Reworking a nanobody against a rhodanese domain

The surface in question belongs to a rhodanese domain-containing protein from Pseudomonadota. It combines a helix bearing isoleucine and leucine side chains with nearby loops that offer prolines, acidic residues and backbone groups available for hydrogen bonding. The binder designed to cover it is a nanobody of 117 residues.

Target sequence: MRTLILCVVLWLSSSLVASEKPYAPESLPGATILTAEEVISLILANPDLIVIDSRKKTEYIKGHIEGAINILNTELLLEDLDLLVPDRTTALLFYCNGLRCLRSSDSITRVVGWGYTNIYWFRGGWKEWTEKRLPVVTE

Starting nanobody: QLQLVESGGGLVQAGGSMRLSCAASGSSNTFRQGWHRQAPGKQRELVAAISFEYTYYDDSVKGRFTISRDNTKNTVYLQMNSLKVEDTAVYYCARKVYSPNGPPRYWGQGTQVTVSS

Structure prediction before any mutation:
């Protein structure tokens, strides 16, 4: 009787653990977290800003932030980024789908490790952007 | 090929007003449009920008300058009021063009604005 109750409690505790993707970190060393409104301000105020959409291409072509280029985190390579953005002080903004998307945080961790020093993170991502009905482009 | 042509510059008294125009011809798949200026001996600086209905102004021009556009003429304007001698510069318009591999930025030739005291 007591052993069965312990097994049931342990099984219930175990079953609560794994059904959802983990949240992206609440912060990242070397990156400044922005809200959607701060992203708009940054895009307007910084003519040299590069916006990187870390989502899958199939998501990107359905809609993205104006001027974003699509680079999946696993396809983000130093040699390619160095050609695209040779100045390591150029502002880079990363986003993906939202709070449970680990792609943009992985991309940021890579580029910070490569010596890029002006990194912004739109952690709320595509979900926040669309919930706020902000402008969407497909080109 | 995209070409940008500024017009409307010239000489104006301090406190006066002037409107700059930037007409585009050629391919027009552009976004984020802006005005920059370069005073003698200084670096080119962003003055104002527009994308969709959102605008940005440098602190030195807020409340005096207004960026606007007319999409039917493919033209962006900079209305400059309460002009100061410090506003004397060559003014350049700029636009970004959509590209999946990093959008290039295009510049106009520049138009001189001279504010006399």

Numbering runs sequentially along each chain and follows no antibody scheme. On the target, the helix carries Ile40, Ile43, Leu44 and Ala45, and the loops include Pro47, Asp48, Glu66, Gly67 and Pro135. The nanobody meets them with its three binding loops (CDR1, CDR2 and CDR3) and part of its framework.

Each candidate makes one or two swaps in the template, meaning the best design so far, and is compared with it. All structures and binding effects here are computed estimates that no experiment has tested.

1. The short version for R32Y: likely much worse binding. In the template, Arg32 of CDR1 hydrogen bonds to the backbone of target Ile43 and Leu44 and rests against Ile43 and Pro47. Tyrosine may be unable to put its donor group in the same place, but the candidate cannot be positioned reliably on the target, so that is an inference. The swap is dropped.

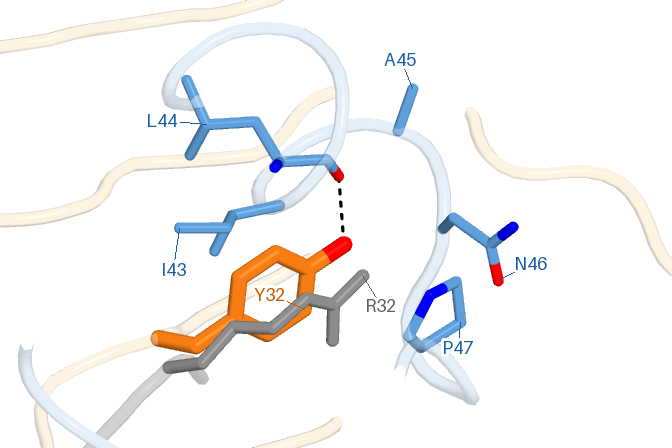
R32Y beside target Ile43, Leu44 and Pro47, with the old side chain in gray, the new one in orange and target residues in blue. In every panel, a dashed line is a polar contact in that particular model; the text counts only contacts that most of the models share.

2. For the F31N candidate, predicted affinity falls relative to the template. Phe31, also in CDR1, lies against target Glu66 and Gly67, and asparagine trades that packing for a backbone hydrogen bond to Glu66. The bond apparently does not make up for the broad surface of the ring, so Phe31 stays.

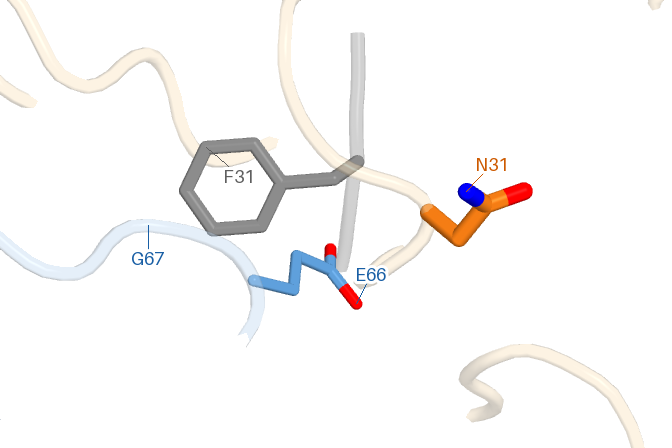
F31N next to target Glu66 and Gly67.

3. F52I sends predicted affinity sharply down. Phe52 of CDR2 touches target Glu66, Pro135 and Val137. Isoleucine is also hydrophobic, but it branches close to the backbone and may sit awkwardly in this loop. No dependable bound arrangement emerges to confirm that, and the template is unchanged.

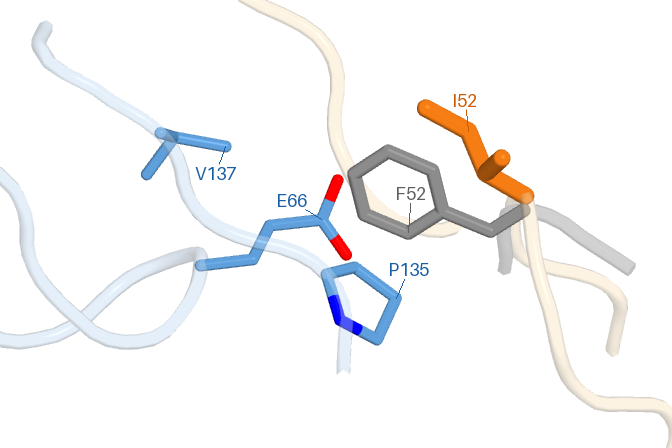
F52I, laid onto the earlier design's pose, with target Glu66, Pro135 and Val137.

4. Where Y54L/P103F is made, modeled affinity drops steeply. Tyr54 of CDR2 leans on target Ile40 and Pro135, while Pro103 of CDR3 only grazes target Gly67 and Ile69. The candidate's placement is too uncertain to read new contacts. Losing the ring at 54 could be responsible, as could exchanging a rigid proline for a bulky side chain, and neither swap is kept.

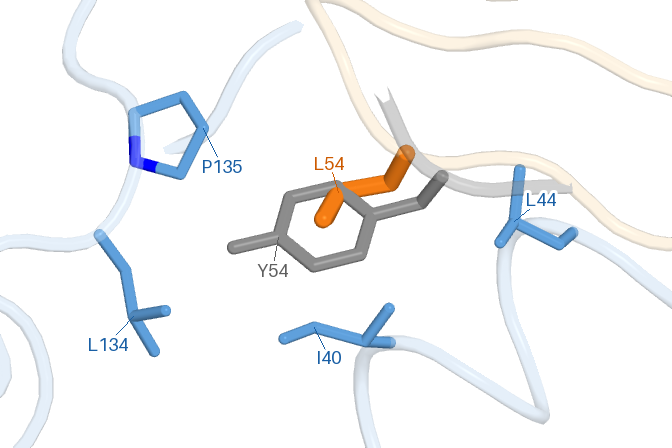
Y54L among target Ile40, Leu44, Leu134 and Pro135.

5. The short version for S51W: likely much better binding. Ser51 of CDR2 offers just a hydrogen bond to target Glu66. Tryptophan still bonds to that residue and also packs against target Ile40, Ile43, Leu44, Ile65, Glu66 and Trp129, while the binder's Tyr54 gains contact with target Leu44. The large indole ring seems to fill a mostly hydrophobic hollow that serine leaves empty, with its NH suited to the neighboring acid. This candidate becomes the template.

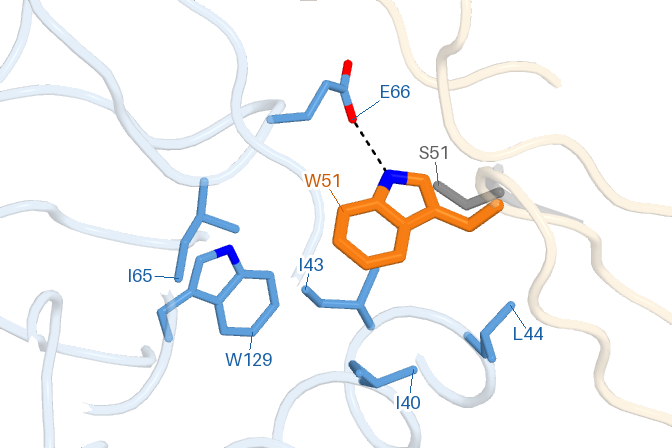
S51W with target Ile40, Ile43, Leu44, Ile65, Glu66 and Trp129.

6. For the Y98Q candidate, predicted affinity rises above the template's. This CDR3 position sits against target Gly67 both before and after the swap, so the contacts do not explain the gain. A slimmer, more flexible polar side chain may simply be easier to accommodate. Gln98 joins Trp51 in the template.

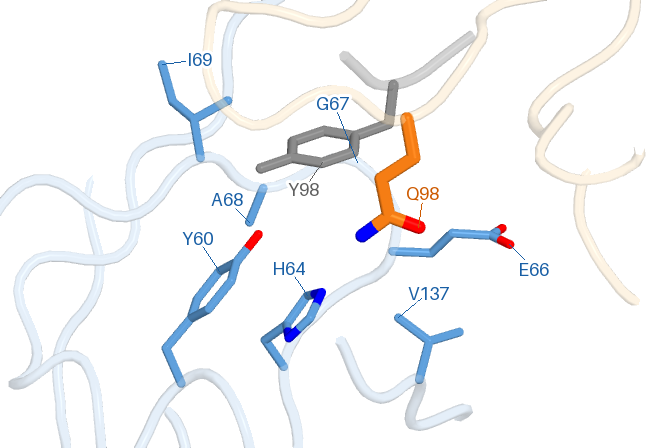
Y98Q near target Glu66, Gly67, Ala68 and Ile69.

7. With R32I/W51Y, computed affinity is far down. Isoleucine at binder position 32 still touches target Ile43, but it loses Pro47 and has no side-chain donor for the helix backbone. Tyrosine at 51 keeps target Ile43, Leu44 and Glu66 within reach, yet gives up Ile40, Ile65, Trp129 and the hydrogen bond to Glu66. Both positions lose interactions, so the blame cannot be assigned to one, and both swaps are discarded.

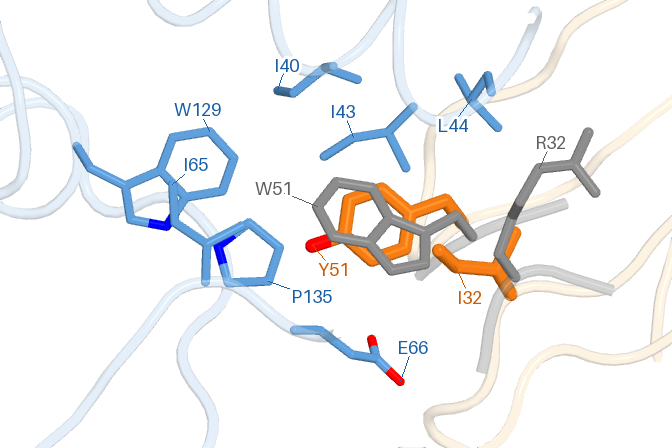
R32I/W51Y with target residues including Ile40, Ile43, Leu44, Glu66 and Trp129.

8. Where W51Y/F52S is made, the nanobody's expected affinity declines. Here Tyr51 reaches target Ile40, Ile43, Leu44, Trp129 and Pro135, but not Ile65 or Glu66. Ser52 holds on to target Pro135 and likewise loses Glu66. Elsewhere in the binder, Phe31 gains a backbone hydrogen bond to Glu66, and Tyr54 parts from Pro135. A looser CDR2 grip on Glu66 is a plausible cause, though the swaps are not separated, and the template stands.

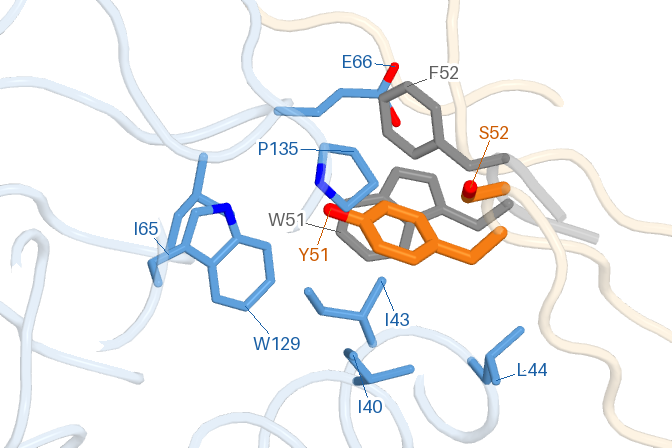
W51Y/F52S with target residues including Ile43, Leu44, Glu66, Trp129 and Pro135.

9. The short version for R32W/P100S: likely better binding. Like arginine, Trp32 hydrogen bonds to the backbone of target Ile43 and Leu44 and lies against Pro47, though it no longer packs against Ile43. Position 100 in CDR3 stays peripheral, brushing target Gly67 instead of Ile69. Further along that loop, Pro103 now meets target Asp48 and Pro104 meets target Pro47. Meanwhile the binder's Arg105 leaves Pro47, and its Phe31 and Gln98 leave Gly67. This suggests that CDR3 resettles while the bonds to the helix survive. Neither swap can take the credit alone, and both enter the template.

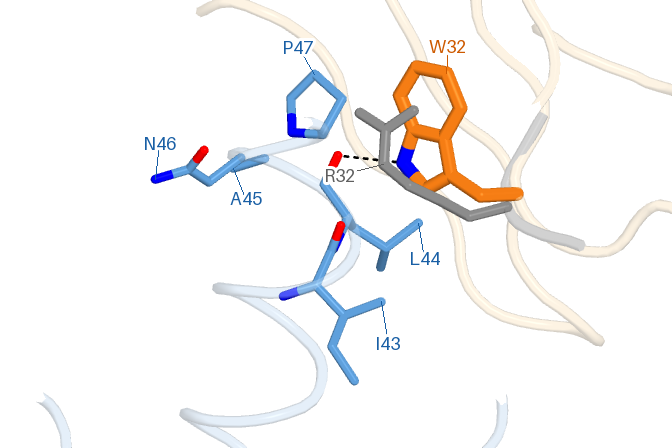
R32W beside the target stretch from Ile43 to Pro47.

10. For the K96R candidate, predicted affinity stays about level. Lys96 of CDR3 touches target Pro47 and hydrogen bonds to its backbone. Arginine retains the packing but exchanges that bond for a salt bridge with target Glu66. One polar interaction appears to offset the other, and the template keeps lysine.

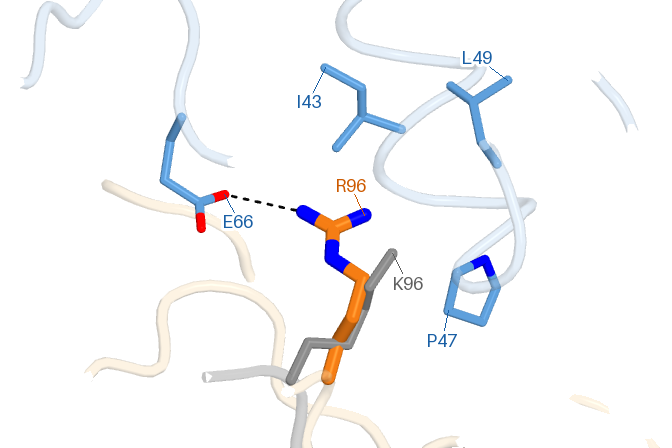
K96R with target Ile43, Pro47, Leu49 and Glu66.

11. W51Y on its own brings modeled affinity down. Tyrosine contacts target Ile43, Leu44 and Glu66, but loses Ile40, Trp129 and the hydrogen bond to Glu66, and the binder's Tyr54 comes off Leu44. There are gains elsewhere: binder Phe31 touches target Gly67, Gln98 bonds to that glycine's backbone, and Trp32 meets target Ile43. These evidently fall short, probably because a single ring cannot span the hollow and bond to Glu66 at once as indole does. Trp51 stays.

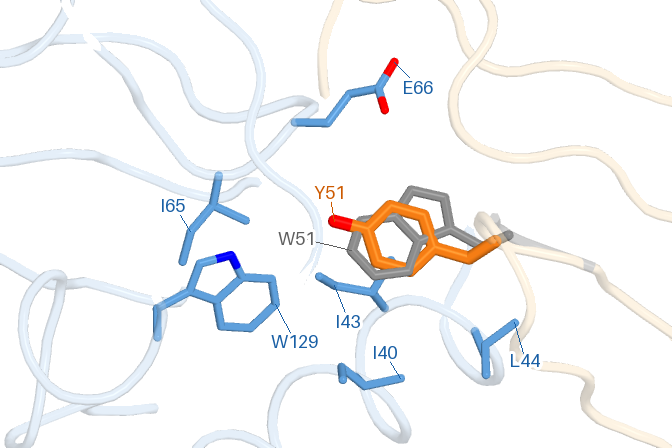
W51Y with target Ile40, Ile43, Leu44, Ile65, Glu66 and Trp129.

12. Where T55F is made, predicted affinity is essentially preserved. Thr55 of CDR2 only skims target Leu44, and phenylalanine does no more. Extra hydrophobic surface presumably earns little when it hardly reaches the target, and the swap is not carried forward.

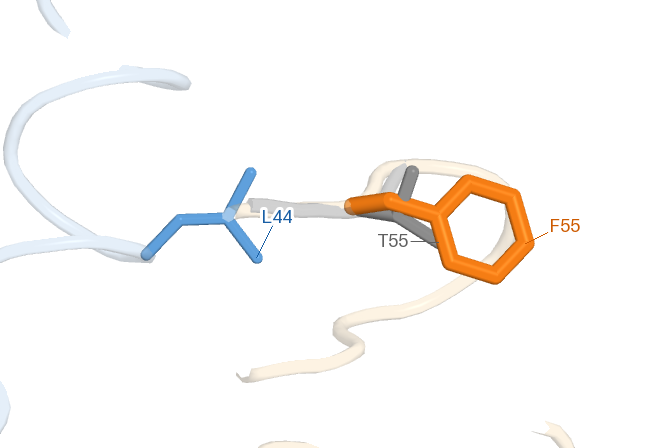
T55F near target Leu44.

13. The short version for S99T: likely no real change in binding. Ser99 of CDR3 has only glancing contact with target Glu66, Gly67 and Glu139, and threonine has no consistent contact at all. There seems to be little to lose here, and the template keeps serine.

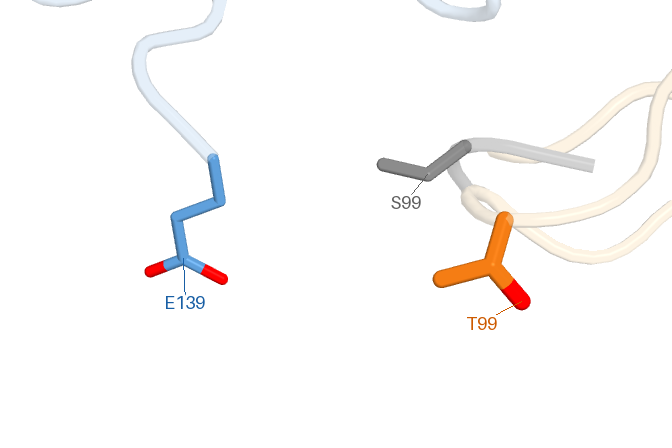
S99T shown with target Glu139.

14. For the Y54F candidate, computed affinity holds roughly steady. Phenylalanine covers target Ile40, Leu44 and Pro135 just as the binder's Tyr54 does. The side chains differ only by a hydroxyl, which suggests that the ring does the work on this nonpolar patch. Tyr54 remains.

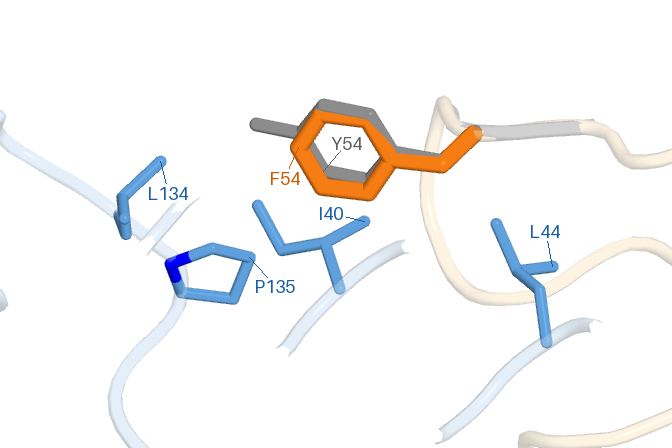
Y54F among target Ile40, Leu44, Leu134 and Pro135.

15. Q98V leaves predicted affinity about flat. In the current template, Gln98 makes only faint contact with target Glu66, Val137 and Glu139, and valine is similarly marginal beside Glu66 and Gly67. The binder's Phe31 picks up target Gly67 and its framework Leu46 picks up target Pro47, without evident benefit. The swap is set aside.

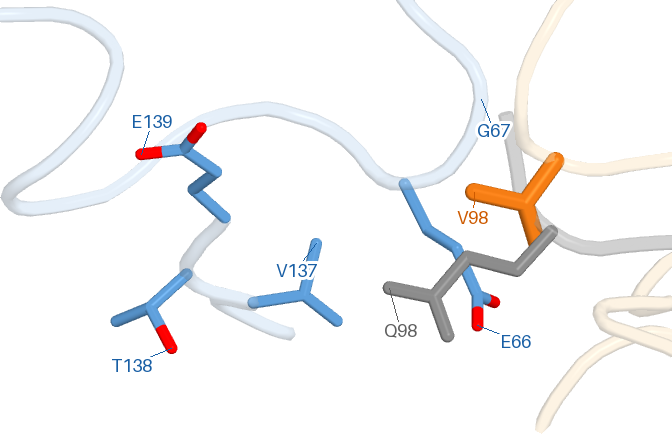
Q98V near target Glu66, Gly67, Val137 and Glu139.

The best design overall is candidate 9, which carries R32W/S51W/Y98Q/P100S. It is predicted to bind far better than the starting nanobody, and its interface is modeled with confidence.

Final nanobody: QLQLVESGGGLVQAGGSMRLSCAASGSSNTFWQGWHRQAPGKQRELVAAIWFEYTYYDDSVKGRFTISRDNTKNTVYLQMNSLKVEDTAVYYCARKVQSSNGPPRYWGQGTQVTVSS

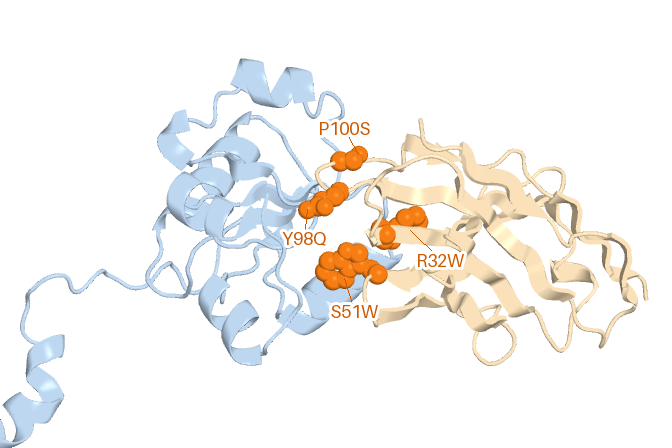
The whole final complex, with the target in pale blue, the binder in pale orange and the side chains that differ from the start as orange spheres.

So what does this target want from a binder? Most clearly, the predictions favor tryptophan at binder position 51, where it covers target Ile40, Ile43, Leu44 and Trp129 while hydrogen bonding to Glu66. Serine and tyrosine both do worse. At binder position 32, they favor a side chain that can donate hydrogen bonds to the backbone of target Ile43 and Leu44 while resting on Pro47. Arginine and tryptophan both manage this, whereas tyrosine fares poorly, as does the double swap containing isoleucine.

Around that core, the models favor phenylalanine at binder position 31, against target Glu66, and either tyrosine or phenylalanine at 54, against target Ile40, Leu44 and Pro135. At 52, phenylalanine is much preferred to isoleucine, although serine is never tried alone, so a ring may not be essential. Lysine and arginine serve about equally at 96. In the final model, CDR3 extends the interface: its Asn101 packs against target Ile50 and Ile69 and bonds to the backbone of Val51 and Gly67, its Gly102 pairs backbones with target Leu49, and its Pro103 and Pro104 lie on target Asp48 and Pro47.

The predictions argue against shrinking the binder's Trp51, giving up the backbone bonds from position 32, putting asparagine at 31, or combining Y54L with P103F. They offer no reward for added bulk at 55 or 99, which hardly reach the target, and at 98 they favor glutamine over tyrosine, with valine doing about as well as glutamine.